# Reading a nanobody interface on a TfoX N-terminal domain protein

The target, a TfoX N-terminal domain-containing protein from Microbacteriaceae: MTDSPSVAFDLLTTQLLDDPDLDVSVTVTGLHVRGRLFAYLDDDALVVDLPRSRAADLVERGVAAPVVAGRAEPKGSWVSIADAEDWPELASEAHQFVGEPAVGMDS

The starting binder, a 116-residue nanobody: QLQLVESGGGLVQAGGSMRLSCAASGSSFFLRAGWHRQAPGKQRELVAAIAVDDTKYDDSVKGRFTISRDNTKNTVYLQMNSLKVEDTAVYYCARGHPGSSDWAYWGQGTQVTVSS

In silico complex, binder last:
Amino acid sequence: MTDSPSVAFDLLTTQLLDDPDLDVSVTVTGLHVRGRLFAYLDDDALVVDLPRSRAADLVERGVAAPVVAGRAEPKGSWVSIADAEDWPELASEAHQFVGEPAVGMDS
Amino acid sequence: QLQLVESGGGLVQAGGSMRLSCAASGSSFFLRAGWHRQAPGKQRELVAAIAVDDTKYDDSVKGRFTISRDNTKNTVYLQMNSLKVEDTAVYYCARGHPGSSDWAYWGQGTQVTVSS
């Protein structure tokens, strides 16, 4: 049985907080890493900041919907994820993406 | 499944204090919560919000009201000091993220009446 979106988001939040090395903080606006917002709940969907190519791929596949204006300026692109089954993986990707220093990201 | 139950309201004289409690039933954990109030004939307004790492208050209650929580009891509190007649309202506990359109779950409300 799937939890309501709000409960699912709080469970996700608790899982992220269980590892203090992830440096996640929880504010009234959402989830932050190194002071930068990477995820939040809006209109029963998880909104995450992902690399632009990843975000575009998820939208093309119908997994995500584009978000025109997020609650903060994104590092990549905001996308909205309605299916809570996808939230743990995509939140982890957003956390890693937003938390990595921009200089060291280029592979 | 998630139910929020407010308690602690009642009648109090101006200048007095009152503490409201909001208990969540079920397996939920309060990471983000807020207290709202609605006076007769007015729209419901946010009074205070709490998350793990911050709180926020409406300007009309700053310095007088304090939001807090006890995660072991799944309970959020609103301590109200220096109460004014203008604080008279039904107070609602809500869970979710901040913003008037984004609060997902509401309690039934508890009446706070401040008499002069």

The site includes a helix carrying target S6, F9, D10 and T13, a loop spanning target S25 to V28, and a patch around target L41, D42 and D43. Of the nanobody's binding loops, CDR1 starts against the helix, CDR2 follows the target loop, and CDR3 reaches toward the patch.

Numbering is sequential along each chain rather than by an antibody scheme, and residues are the binder's unless marked as the target's. All structures and binding outcomes here come from a model, and none is measured.

## CDR2 and the target loop

In the start, our first running best, D54 rests on target T27 and V28 and hydrogen-bonds to the latter's backbone, while Y105 grazes target S4. Are D54→R and Y105→T likely to make the binder stickier?

No, it is predicted to be less sticky, and the start stays. No reliable pose emerges. Arginine may be unable to replace aspartate as a hydrogen-bond acceptor, though either mutation could be responsible.

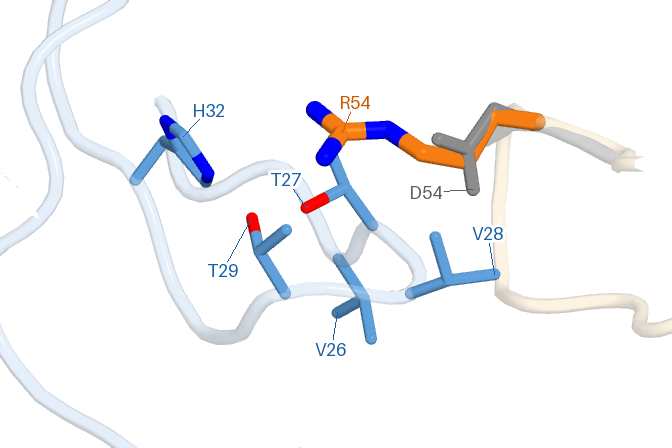
D54→R is overlaid on the earlier pose, with the old side chain gray, the new one orange, and target V26 to T29 and H32 blue. In every panel, a dashed line is a polar contact in that particular model; some don't hold up in repeat predictions, and the text doesn't count them.

D53 lies against target S25 and V26, hydrogen-bonding to the latter's main chain through both backbone and side chain. Does a variant with D53→Y and Y105→H bind less or more avidly than the running best?

Less avidly, by prediction. The model cannot place it with confidence, but a bulky ring plausibly fails to reproduce aspartate's short polar reach.

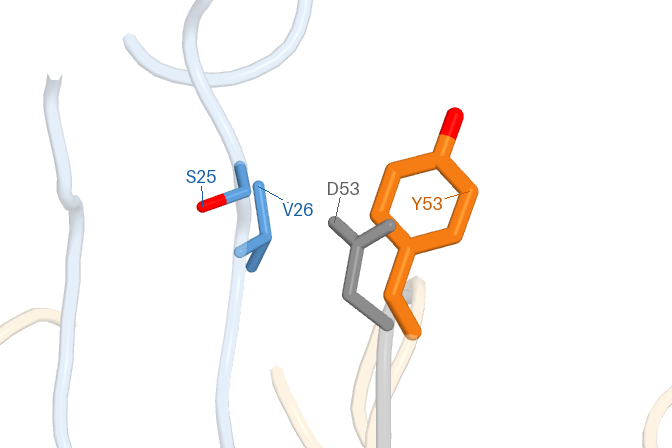
D53→Y is overlaid on the earlier pose beside target S25 and V26.

S28 has no lasting target contact, P98 leans on target V28, and D53 still holds the loop. Is this a worse binder after S28→T, D53→E and P98→L?

Yes, it is predicted to bind worse, with no trustworthy pose. Glutamate preserves the charge, so if position 53 is responsible, the extra length is the likely problem.

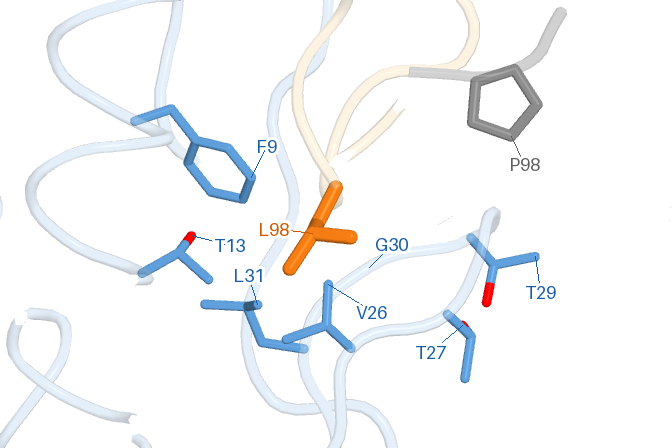
P98→L is overlaid on the earlier pose near target F9, T13, V26 and L31.

V52 sits against target V26, and their backbones share a hydrogen bond. Would S28→T and P98→L, this time with V52→E, bind better or worse than the running best?

Far better, the model predicts, and all three mutations carry forward. The pose shifts: L98 meets target S6 and forms a backbone bond with target D43, T28 grazes target V7, and E52 touches target V26 without the backbone bond. L31 gains a backbone bond to target D10 and contact with target V26. R32 now bonds to the backbone of target T27, while R95 loses its salt bridge to target D10.

Leucine has the backbone NH that proline lacks, which may help CDR3 settle, but no mutation is isolated. The comparison also casts suspicion on D53→E in the previous step.

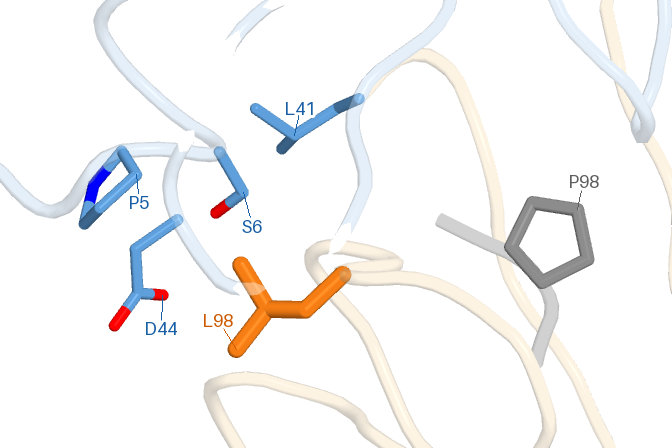
P98→L appears near target P5, S6, L41 and D44, with the old binder overlaid on the new pose.

E52 now holds a charged side chain against target V26. What does E52→I do to affinity?

It raises the predicted affinity and joins the running best. I52 keeps the contact and restores the backbone bond with target V26, although L31 no longer touches that residue. A branched, nonpolar side chain probably suits the valine and favors an extended backbone.

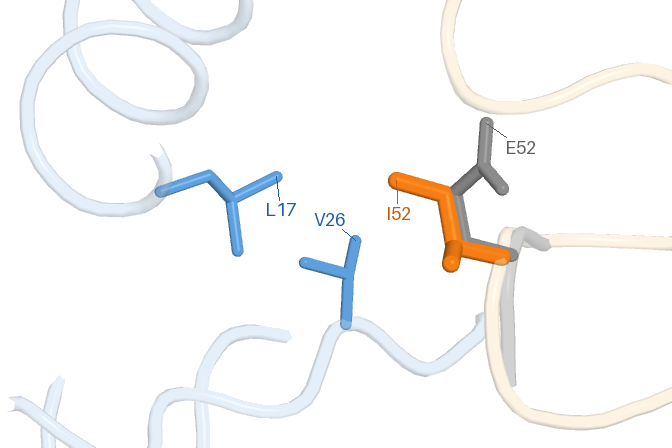
E52→I is shown beside target L17 and V26.

## The helix tip and the target loop

In CDR3, H97 brushes target S6, V28 and L41, and A104 only just reaches target S6. Are H97→Q and A104→E likely to make the binder stickier?

Yes, it is predicted to be stickier, and both mutations are kept. Q97 makes the same faint contacts, whereas E104 hydrogen-bonds to target S4 and S6, including the latter's backbone. A carboxylate suits the start of a helix, where backbone NH groups lack partners, so E104 is the likelier contributor, though it is not tested alone.

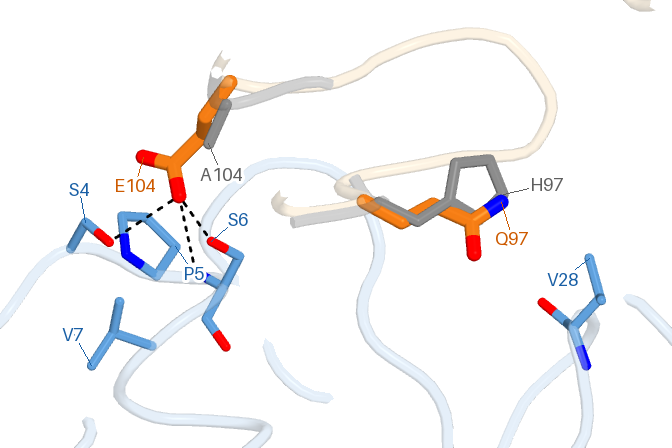
A104→E and H97→Q are shown with target S4 to V7 and V28.

I52 pairs with target V26, K56 lies on target V28, and E104 holds the helix tip. With I52→V, K56→E and E104→A, does the nanobody bind less or more avidly?

Far less avidly, in the prediction, and its placement is uncertain. Alanine cannot make glutamate's side-chain bonds, valine offers less surface, and position 56 reverses charge against an acidic target. Any of these could contribute.

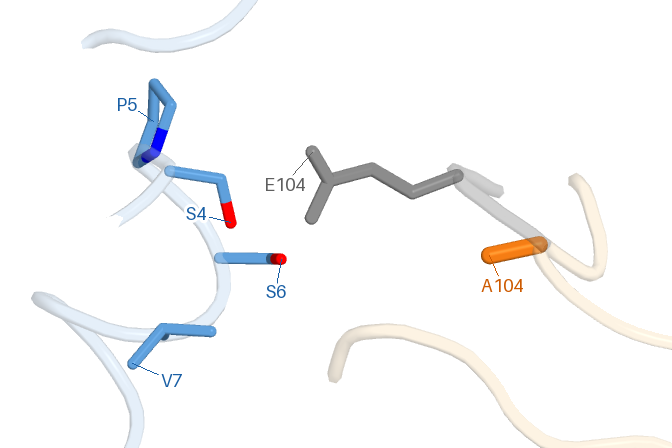
E104→A is shown with target S4, P5, S6 and V7.

D53 and D54 bond to the backbone at target V26 and V28, respectively. Is the binder worse after D53→Q and D54→Y?

Yes, it is computed to bind far worse, without a dependable pose. Replacing both short acceptors with larger side chains probably spoils the close fit along the loop.

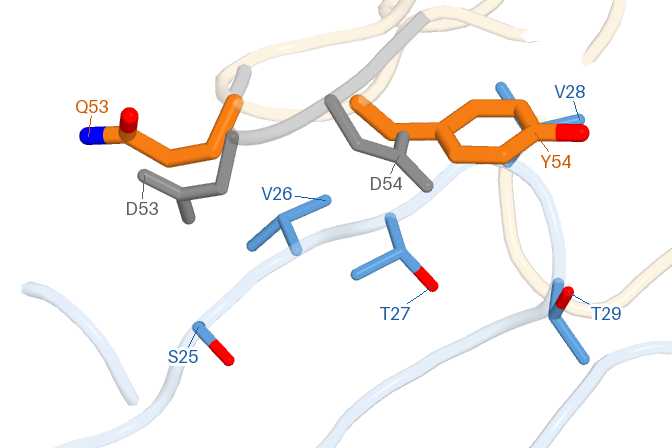
D53→Q and D54→Y are overlaid on the earlier pose along target S25 to T29.

## CDR1 between helix and loop

R32 forms a salt bridge with target D10 and bonds to the backbone of target T27 and G30. Q97 touches the target lightly, and G99 grazes target R71. Would R32→T, Q97→V and G99→D give better or worse binding?

Far worse, as modelled. In a shifted pose, T32 has no stable contact, V97 meets target T29, and D99 still grazes target R71. A51 gains contact with target V26 and R95 with target S6, but L31, I52 and L98 lose their backbone bonds. Threonine seems too short to tie helix and loop together, though the other mutations may share the blame.

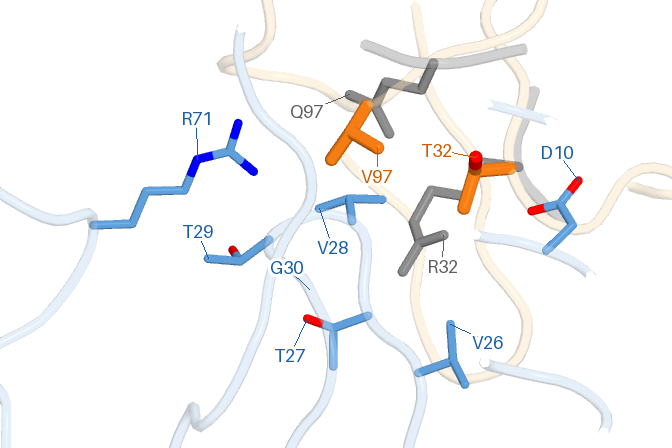
R32→T and Q97→V are shown with target D10, V26 to G30 and R71.

F30 skims target S6, V7 and D10, while R32 spans helix and loop and D53 holds target V26. What do F30→W, R32→T and D53→L do to affinity?

They lower predicted affinity sharply, leaving no credible pose. Losing polar anchors in both CDR1 and CDR2 could explain this, whatever the tryptophan does.

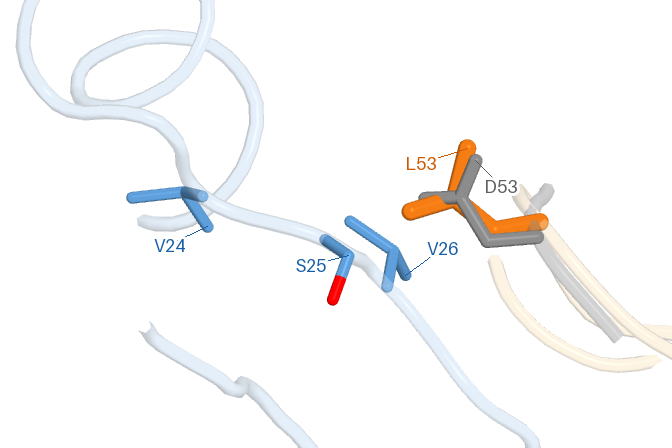
D53→L is overlaid on the earlier pose beside target V24, S25 and V26.

The running best still has R32 paired with target D10. Is R32→Y alone likely to make it stickier?

No, it is expected to be far less sticky, and here the cost belongs to one mutation. The pose is unresolved, but tyrosine presumably cannot replace arginine's positive charge and its spread of hydrogen-bond donors.

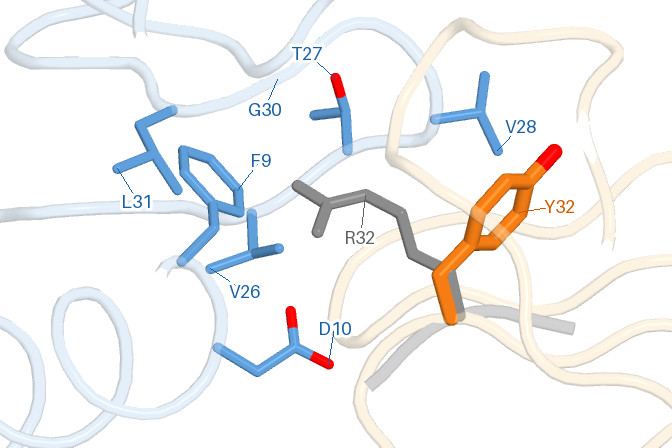
R32→Y is shown with target F9, D10, T27 and G30.

I50 makes only glancing contact with target V28, whereas R32 and D53 both bond to the loop's backbone. Does a variant with R32→V, I50→L and D53→V bind less or more avidly?

Far less avidly, says the model, which finds no firm placement. Valine side chains cannot hydrogen-bond, making them likelier causes than the conservative change at 50.

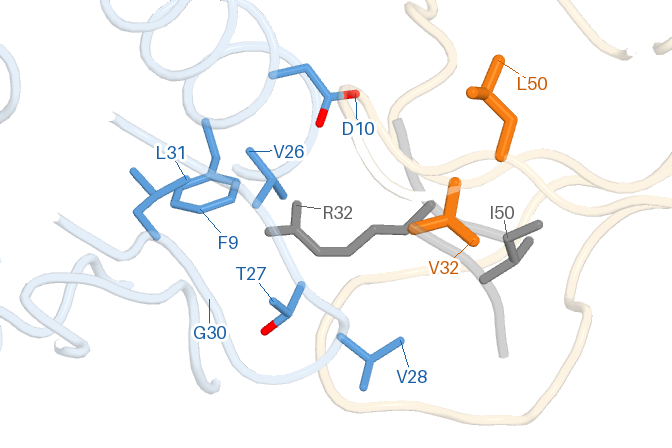
R32→V and I50→L are shown with target F9, D10 and V26 to V28.

## CDR3 and contacts across the site

L98 rests on target D43 and bonds with its backbone, while D102 puts a negative charge near that same acidic residue. Is the binder worse after L98→A and D102→Y?

Yes, its predicted binding is far worse. The pose moves, leaving A98 grazing target F9 and Y102 grazing target D44. L31 loses its backbone bond to target D10, and R32 its bonds to the loop. Leucine's bulk may help seat the binder, or tyrosine may fit poorly; removing the like charge does not compensate.

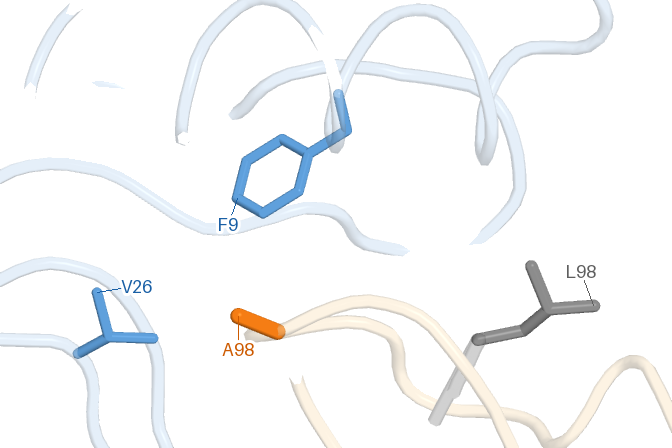
L98→A appears near target F9 and V26, with the old binder overlaid on the new pose.

D54 contacts target T27 and the backbone of target V28, and G96 brushes target S6. Would D54→G with G96→P bind better or worse than the running best?

Far worse, by prediction, with no settled pose. Glycine removes a bonding side chain and proline restricts the CDR3 backbone, so either loop could be the source.

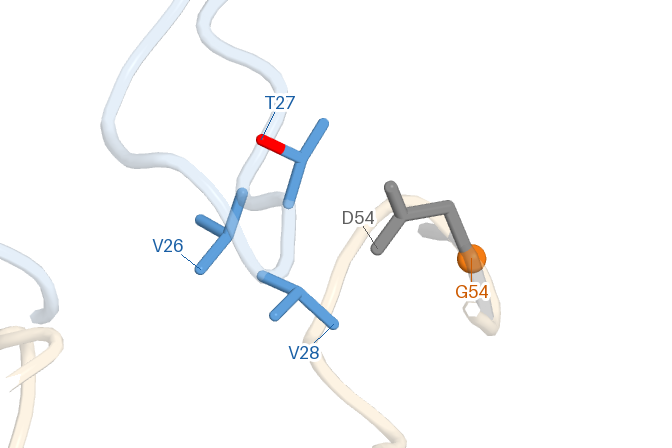
D54→G is overlaid on the earlier pose beside target V26, T27 and V28.

R32 faces an opposite charge in target D10, and D102 a like charge in target D43. What do R32→Y and D102→Q together do to affinity?

They greatly lower computed affinity, and the pose is unclear. R32→Y is already very costly alone, and neutralizing position 102 does not rescue it. The effect of D102→Q by itself remains unknown.

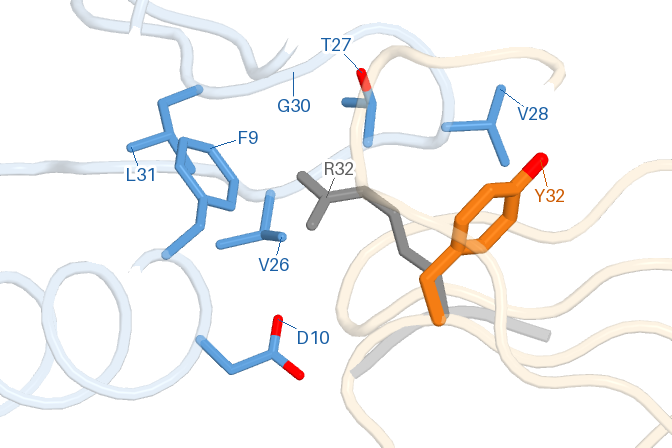
R32→Y is shown near target D10, V26 to V28 and G30.

E104 bonds to target S4 and S6, and R32 meets the same helix at target D10. Are R32→Y and E104→D likely to make the binder stickier?

No, the model expects it to be much less sticky and gives no reliable pose. Aspartate may fall short of the serines, but the tyrosine could account for the result unaided.

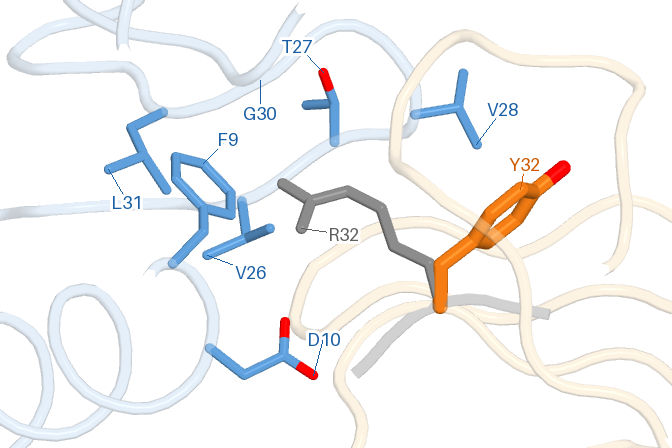
R32→Y is shown among target F9, D10, G30 and L31.

I52 fits against target V26, and E104 caps the helix. With I52→W and E104→I, does the nanobody bind less or more avidly?

Far less avidly, as predicted, with no convincing placement. Tryptophan may crowd the loop and isoleucine cannot accept side-chain hydrogen bonds, but this step does not separate their effects.

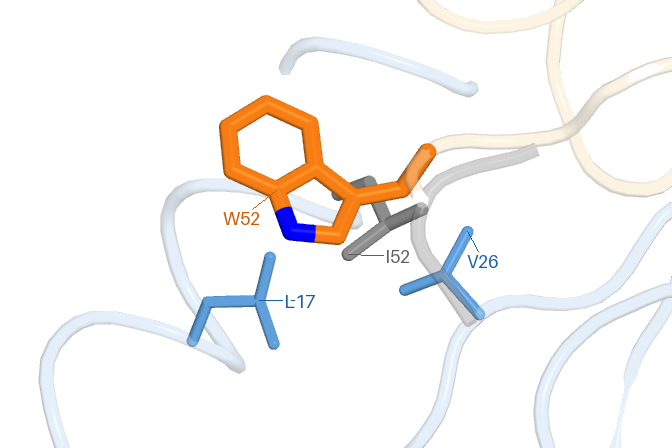
I52→W is overlaid on the earlier pose beside target L17 and V26.

## The whole interface

The best design overall carries S28→T, V52→I, H97→Q, P98→L and A104→E. It is predicted to bind far better than the start, with a confidently modelled interface.

Its sequence: QLQLVESGGGLVQAGGSMRLSCAASGSTFFLRAGWHRQAPGKQRELVAAIAIDDTKYDDSVKGRFTISRDNTKNTVYLQMNSLKVEDTAVYYCARGQLGSSDWEYWGQGTQVTVSS

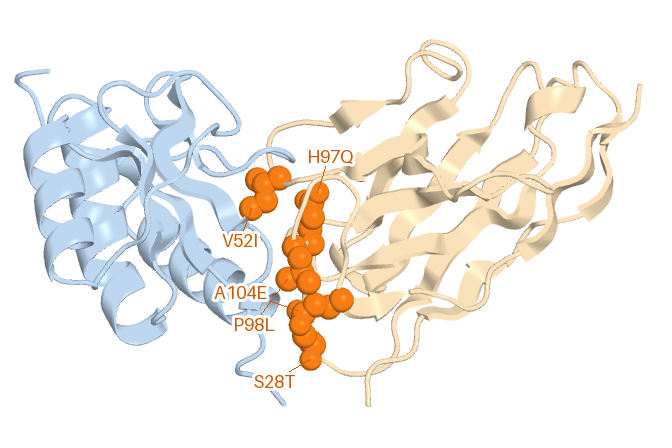
The final complex shows the target in pale blue, the binder in pale orange, and side chains that differ from the start as orange spheres.

So what does this target want? Between helix and loop, the predictions favor arginine at binder position 32, reaching both target D10 and the backbone of target T27 and G30, with L31 alongside on the helix. Along the target loop, they favor a medium-sized nonpolar side chain at 52 and short aspartates at 53 and 54, while A49, A51 and K56 cover target V28. In CDR3, they favor leucine at 98 beside target D43 and glutamate at 104 against target S4 and S6.

Only the preferences for R32 over tyrosine and I52 over glutamate rest on single mutations; the others are inferred from combinations and contacts. With that caution, the predictions argue against removing the charge at 32, replacing the aspartates at 53 and 54, putting a large ring at 52, trimming 98, or making 104 nonpolar.